Substitutions in a minibinder against a putative pre-16S rRNA nuclease

A lone phenylalanine sits on a loop in this binding site, beside a short stretch of strand and a helical surface rich in alanine. The target is a putative pre-16S rRNA nuclease from the Bacteroidota/Chlorobiota group, possibly just one domain of it, and the binder is a helical protein of 66 residues. Every structure and binding effect described here was computed, and none was measured.

Target sequence: MVLPLALVDARPRIAAVDVGRRRIGVAVTDPLRLFARAVGTFPAPVALAELRKIHEADGIETVVVGWPLTPEGTEGEAVARTKPFISRIRKALPGVEVQVQDERFSTKRAQQALIAHGVGRKKRRKAQGQVDAAAAAVILQDWLADQGEG

Starting binder sequence: DEDILYLIDVVVWSLGFERYLKKGNYKLALRYAKFILKYQEDNNFPKKYRKKMKKEIKKAKKKLKQ

Co-folded model of the target and the binder:
């Protein structure tokens, strides 16, 4: 862990979620908002508890929710599943901003990057929860890059 | 298999590194590359990953000087 001068210039975190059918991928920034890091994949109530824990400990300014449009750019079942979870985030974290981030290409990019680093199909299937958490981290990493052009 | 979490971290950060390289933000790209290398060293990544990252650091340093 390399966080020099951590907490001196610490900012509230940015968190991200990737809403799946049965599990939620969660990611969070470091205190300086430089890097996105996967927290894990959890059932929805546990994911909310994890977000509350991060918020209580470090503060969360924004939760970025992956917005899973269809390849055609329309709202399908995945978006319909995501909308109620946004409401649950707002209830669990009153006052925290919620934004959406187009994830149509982030999940594919995460998967392709894993393949390029030698993570074969068998390993990816065994570690599907970790792969799903990686998608949340990619969503957050893309959001960070969109905000801070440096 | 337990090492996949560390590899996932490196993969995610490598995408960020590549994005900043593409945008010409070599200062931030170099910061990412150095962070990734330190992480690989701290977590005993195989030598092939560390060597590759060292090459990317050299490339980013050259670009920053231009």
């Amino acid at each position: 862990m390399v966080l020099p001068l951590a907490l001196v210039d610490a900012r509230p975190r940015i968190a991200a979620v990737d809403v799946g059918r049965r599990r939620i991928g969660v990611a969070v920034t470091d205190p300086l908002r430089l890097f996105a890091r996967a927290v894990g994949t959890f059932p929805a109530p546990v994911a909310l508890a994890e977000l509350r824990k991060i918020h209580e400990a470090d503060g969360i300014e924004t939760v970025v929710v992956g917005w899973p449009l269809t390849p055609e750019g329309t709202e399908g079942e995945a978006v319909a599943r995501t909308k109620p979870f946004i409401s649950r985030i707002r209830k669990a974290l009153p006052g925290v901003e919620v934004q959406v981030q187009d994830e149509r290409f982030s999940t594919k990019r995460a998967q392709q990057a894993l393949i390029a680093h030698g993570v074969g199909r068998k390993k990816r299937r065994k570690a599907q929860g970790q792969v799903d958490a990686a998608a949340a981290a990619v969503i957050l990493q893309d959001w960070l890059a969109d905000q801070g052009e440096g | 298999d337990e090492d996949i979490l560390y590899l996932i971290d490196v993969v995610v950060w490598s995408l960020g590194f590549e994005r900043y390289l593409k945008k010409g933000n070599y200062k931030l790209a170099l910061r990412y590359a150095k962070f990734i290398l330190k992480y690989q060293e701290d977590n005993n990544f195989p030598k092939k990953y560390r060597k590759k990252m060292k090459k990317e650091i050299k490339k980013a340093k050259k670009k920053l000087k231009q």

In the starting model, the binder's first helix made most of the contacts. Its I8, V11, V12 and L15 lay against the target's helices, while D9 and W13 reached the strand. Binder Y32 and F35, on the second helix, met the loop carrying that phenylalanine, which is also numbered F35.

Round 1 changed L to E at position 7, and the calculation had no real preference. The leucine, on the first helix, had rested against target V119. Glutamate kept that contact and added a salt bridge to target K123, while binder V12 picked up target Q141. Exposed salt bridges compete with water, which may be why this one brought no gain. The starting sequence remained the best design so far.

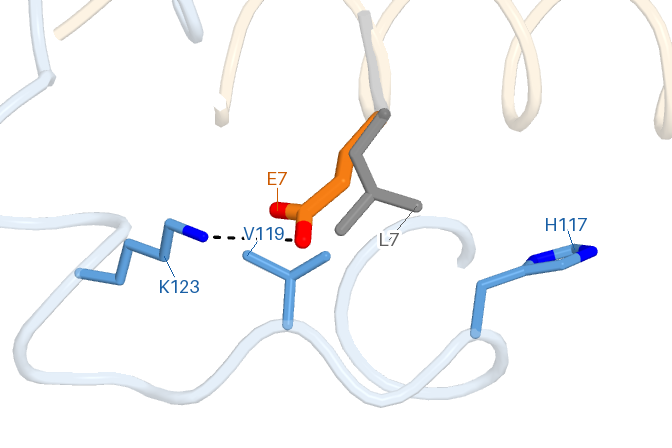
L to E at position 7 near target H117, V119 and K123, with the old side chain gray, the new one orange and target residues blue. These views use one predicted model apiece and draw its polar contacts as dashes; the description keeps to bonds found in a majority of the models.

In round 2, R to K at position 31 left the prediction essentially unchanged. On the second helix, arginine had leaned on target L34, which the shorter lysine only grazed. That contact apparently contributed little, and R31 stayed.

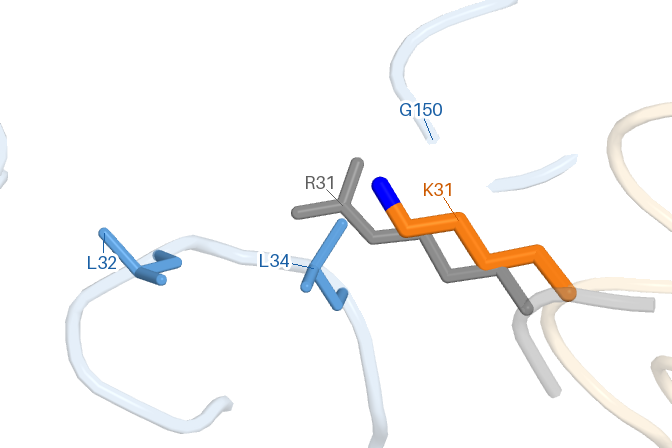
R to K at position 31, with target L32, L34 and G150.

Round 3 tried S to L at position 14, which was neither favored nor disfavored. This first-helix serine had only brushed target H117, whereas leucine settled against it. The added hydrophobic contact brought no predicted advantage and was not kept.

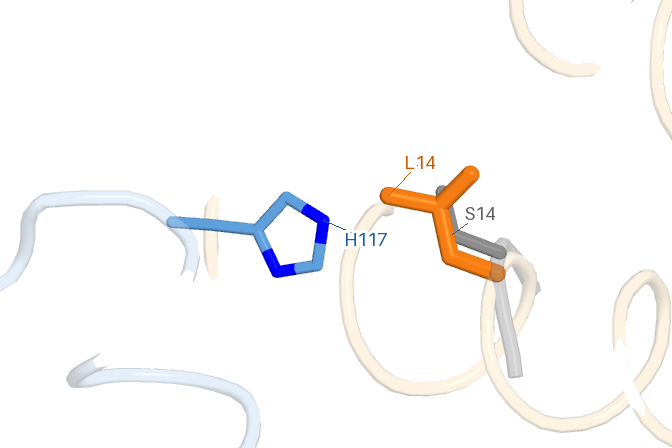
S to L at position 14, beside target H117.

Y to W at position 39, in round 4, was disfavored by the calculation. The tyrosine on the second helix had been just within reach of target R37. Tryptophan lay against target M1 instead, and binder V12 gained a contact with target Q141. These contacts do not explain the setback, and tyrosine was retained.

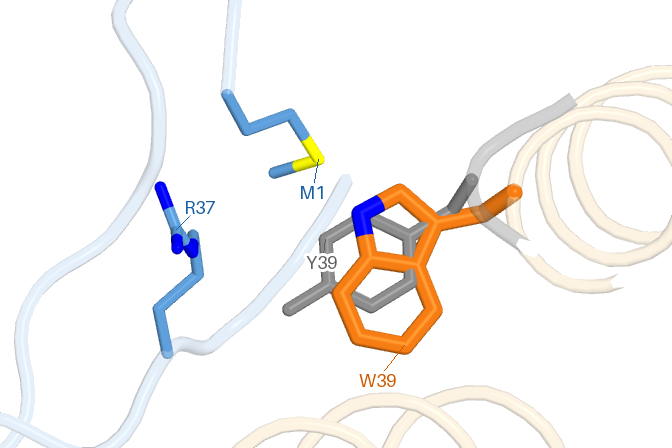
Y to W at position 39, with target M1 and R37.

Round 5 substituted S to T at position 14, and the calculation was indifferent. Like serine, threonine made only glancing contact with target H117. Taken with the leucine result, this suggested a tolerant position, and serine stayed.

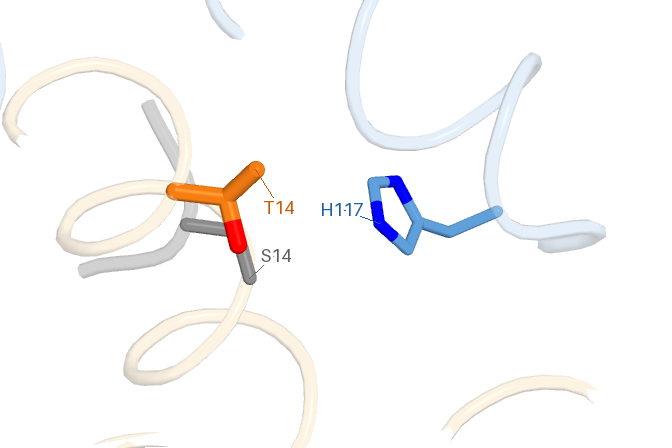
S to T at position 14, beside target H117.

Round 6 combined D to V at position 9, V to I at position 11 and K to V at position 23, and the set was strongly disfavored. The variant could not be placed reliably on the target. Before the change, binder D9 had formed a salt bridge with target R37, V11 had nestled against target A113, L114 and H117, and K23 had hydrogen bonded to the backbone of target A145. Valine side chains can make neither polar interaction, and isoleucine might have crowded its neighbors. No single substitution could be blamed, and all were dropped.

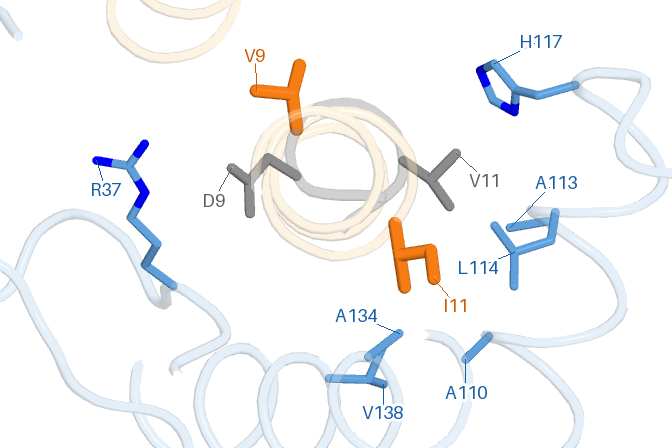
V to I at position 11 and D to V at position 9, laid onto the earlier design's pose, with target residues including R37, A113, L114 and H117.

Round 7 brought V to A at position 11, W to N at position 13 and Y to F at position 32, a combination the calculation disfavored. Alanine still touched target A113 and L114 but no longer H117. Asparagine preserved the tryptophan's contact with target F35 and its hydrogen bond to the A36 backbone, losing R37 and adding a bond to Q141. Phenylalanine stayed against target F35 and Q141 but, lacking a hydroxyl, gave up the tyrosine's hydrogen bonds to Q141 and the L34 backbone.

Elsewhere, binder I4 and D9 gained contacts, while binder Y49 lost its bond to the target H117 backbone. The smaller side chain at 13 and the missing hydroxyl at 32 were both plausible costs, though neither was isolated. The set was discarded.

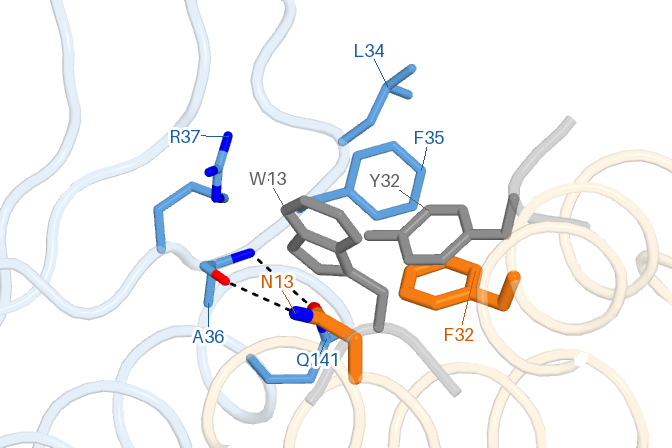
W to N at position 13 and Y to F at position 32, with target L34, F35, A36, R37 and Q141.

In round 8, V to N at position 11, L to M at position 15 and K to I at position 23 were together heavily disfavored. No dependable bound model emerged. Binder V11 and L15 had both lain against target A113, and K23 had bonded to the target A145 backbone. Placing a polar amide against a largely nonpolar patch could have hurt, as could removing the lysine's amine, but the effects could not be separated. None was carried forward.

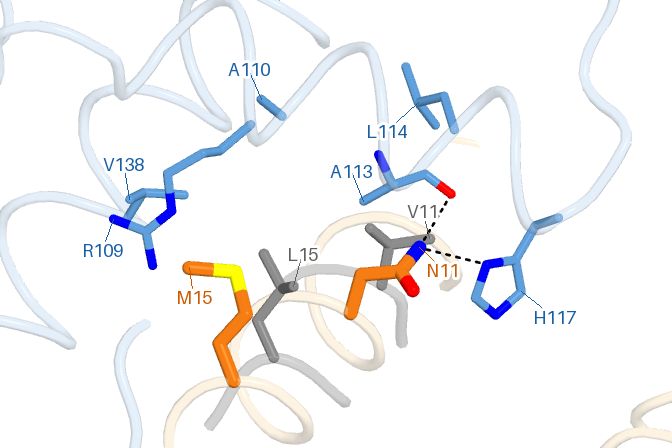
V to N at position 11 and L to M at position 15, with target residues including A113, L114, H117 and V138.

Round 9 changed D to K at position 9, and the calculation disfavored it by a wide margin. The binding arrangement became too uncertain to read. Aspartate had paired with target R37, so lysine presumably traded attraction for repulsion. The valine in round 6 had also removed that negative charge, which was consistent with an important salt bridge. D9 stayed.

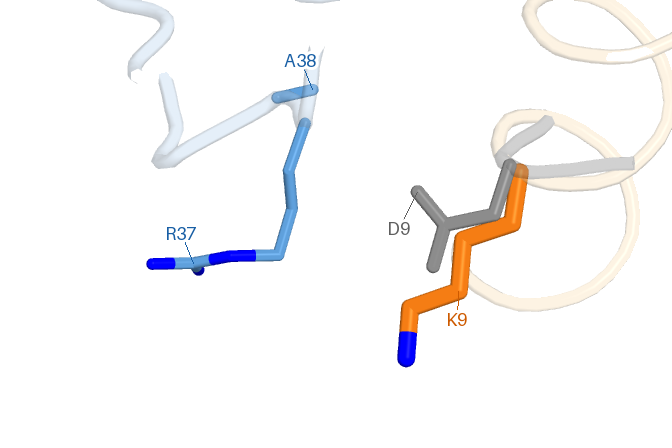
D to K at position 9, with target R37 and A38.

Round 10 made three substitutions, W to H at position 13, Y to F at position 32 and Y to N at position 49, and they were strongly disfavored. The model gave no trustworthy placement. Binder W13 and Y32 had each combined ring contact on target F35 with hydrogen bonding to the nearby backbone. Y49, on the third helix, had bonded to the target H117 backbone. Shrinking or stripping these aromatic side chains together may have removed too much support, and the starting sequence stood.

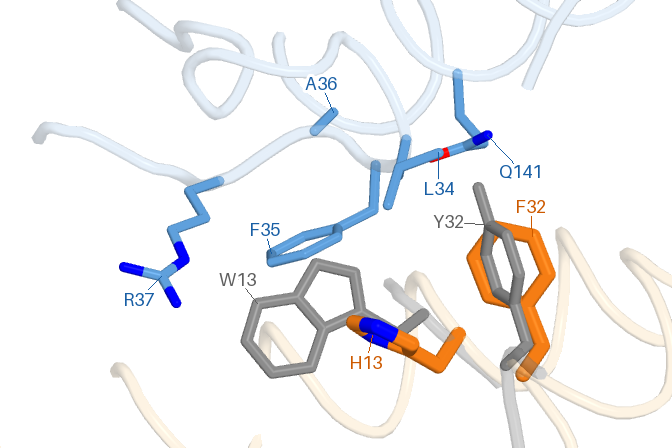
Y to F at position 32 and W to H at position 13, with target L34, F35, A36, R37 and Q141.

L to F at position 5, in round 11, made no appreciable difference to the calculation. Near the start of the first helix, both side chains rested on target Q130. A larger hydrophobic group apparently gained nothing from this polar neighbor, and it was not adopted.

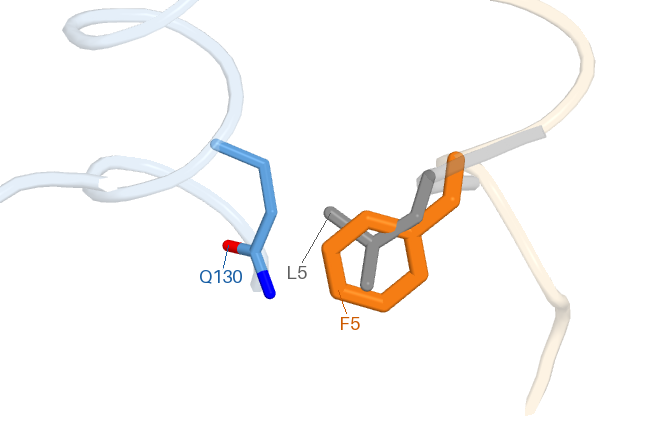
L to F at position 5, beside target Q130.

Round 12 tried L to K at position 5, and the calculation favored it. Lysine gave up the leucine's close contact with target Q130 and brought its positive charge near target R37, so the contacts do not account for the gain. Perhaps this spot simply suited a side chain that is comfortable in water. The K5 variant became the best design so far.

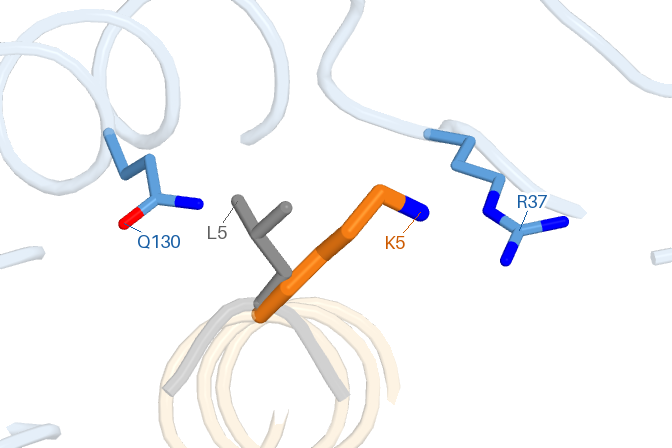
L to K at position 5, with target R37 and Q130.

In round 13, I to T at position 8 was sharply disfavored. In the best design so far, this first-helix isoleucine had spanned target Q130, V131 and A134. Threonine reached only A134, and a new contact between binder L15 and target V138 did not compensate. The smaller, more polar side chain probably left a hydrophobic patch poorly covered. I8 was kept.

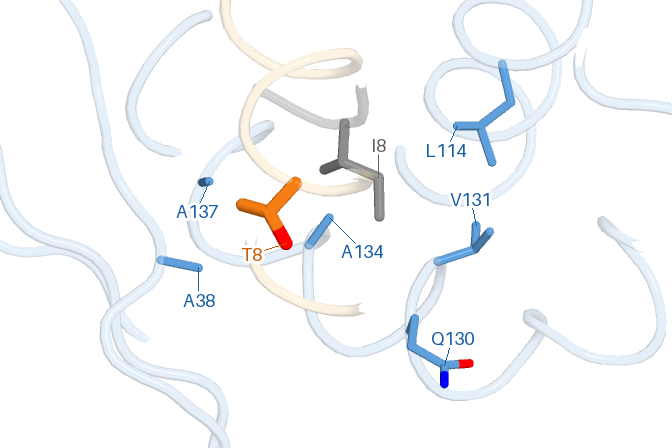
I to T at position 8, with target residues including L114, Q130, V131 and A134.

Round 14 joined I to V at position 8, V to N at position 12 and Y to F at position 32, and the calculation came out strongly against them. With no credible bound model, only the earlier contacts offered clues. Valine shortened the side chain covering target V131 and A134, asparagine put a polar group where binder V12 had met target A137, and phenylalanine removed the hydrogen-bonding hydroxyl. Any of these might have contributed, and none was kept.

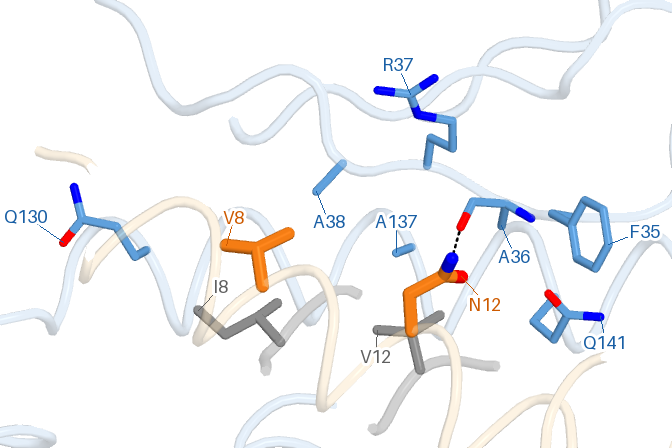
V to N at position 12 and I to V at position 8, with target residues including F35, Q130, A137 and Q141.

F to H at position 35, the substitution in round 15, was favored by the calculation. Both the old and new rings on the second helix lay against target F35, and the only other change was that binder R19 packed less closely with target D142. The contacts leave the gain unexplained, although histidine may have offered ring contact with less exposed hydrophobic surface. H35 joined K5 in the best design so far.

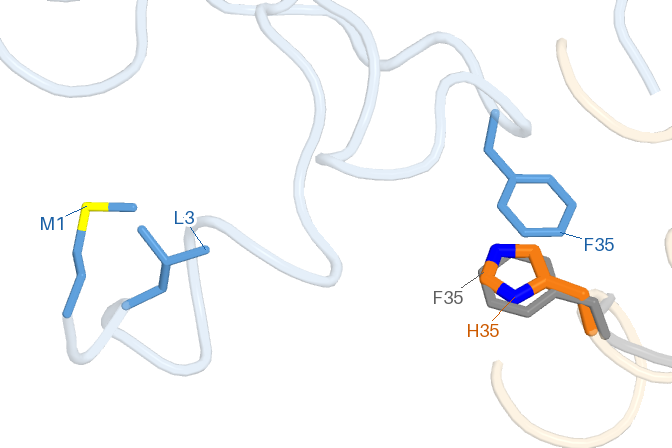
F to H at position 35 of the binder, with target M1, L3 and F35.

Round 16 combined K to Q at position 5, L to E at position 7 and V to A at position 11, and the calculation favored the set. Lysine had only skimmed target Q130, and the uncharged glutamine sat loosely near Q130, R37 and A38. Glutamate kept target V119, alanine kept target A113 and L114, and both let go of H117. In the binder's opening loop, E2 now touched target K126, while D3 and the I4 backbone hydrogen bonded to target Q130. Binder Y39 lost a hydrogen bond to target R37, and Y49 lost its bond to the H117 backbone.

The end of the binder may have settled more closely against the target, but no one substitution earned the credit. E7 had been neutral alone, and A11 had appeared in a disfavored set. All three were carried forward.

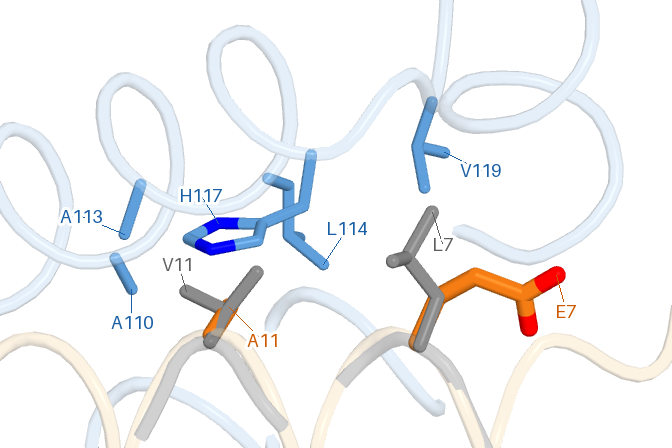
V to A at position 11 and L to E at position 7, with target A110, A113, L114, H117 and V119.

Round 17 changed Y to E at position 20, which was strongly disfavored. This first-helix tyrosine had covered target A145, which glutamate scarcely reached. Binder I4 and E7 gained target K123 and A11 gained target H117, but the opening loop's new contacts with K126 and Q130 disappeared. Losing the ring and adding negative charge near the target's acidic tail could both have mattered. Y20 stayed.

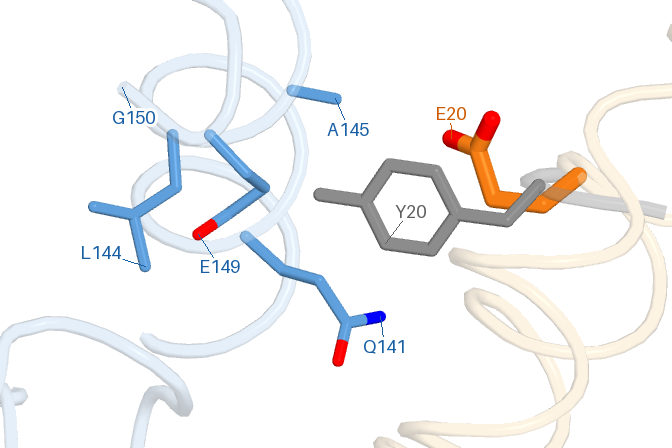
Y to E at position 20, with target Q141, L144, A145, E149 and G150.

The best design overall came from round 16 and differed from the start by Q5, E7, A11 and H35. The calculation favored it greatly over the starting binder, and its interface was predicted with confidence.

Final binder sequence: DEDIQYEIDVAVWSLGFERYLKKGNYKLALRYAKHILKYQEDNNFPKKYRKKMKKEIKKAKKKLKQ

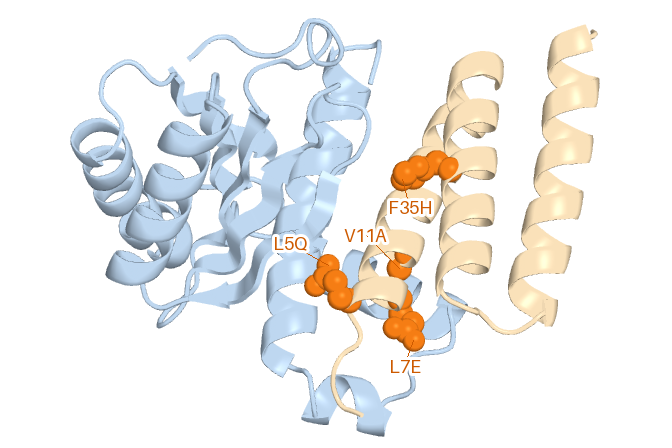
The final complex, with the target pale blue, the binder pale orange and side chains that differ from the start as orange spheres.

For this target, the predictions favored isoleucine at binder position 8 against the patch around target A134, aspartate at 9 opposite target R37, and tyrosine at 20 over target A145. Single substitutions gave the clearest support for these. The models also pointed to nonpolar side chains at binder positions 11, 12 and 15, with alanine sufficient at 11, and to hydrogen-bonding aromatics at 13 and 32 beside target F35, though these were changed only in groups. Binder K23 had similarly indirect support, and R19 paired with target D142 and D146 but was never varied.

The predictions preferred a polar residue at binder position 5 and histidine over phenylalanine at 35, and they tolerated the alternatives tried at 7, 14 and 31. They argued against a positive charge at 9, a small polar residue at 8, an acid at 20 and tryptophan at 39, and gave no reward for extra hydrophobic bulk at 5 or 14.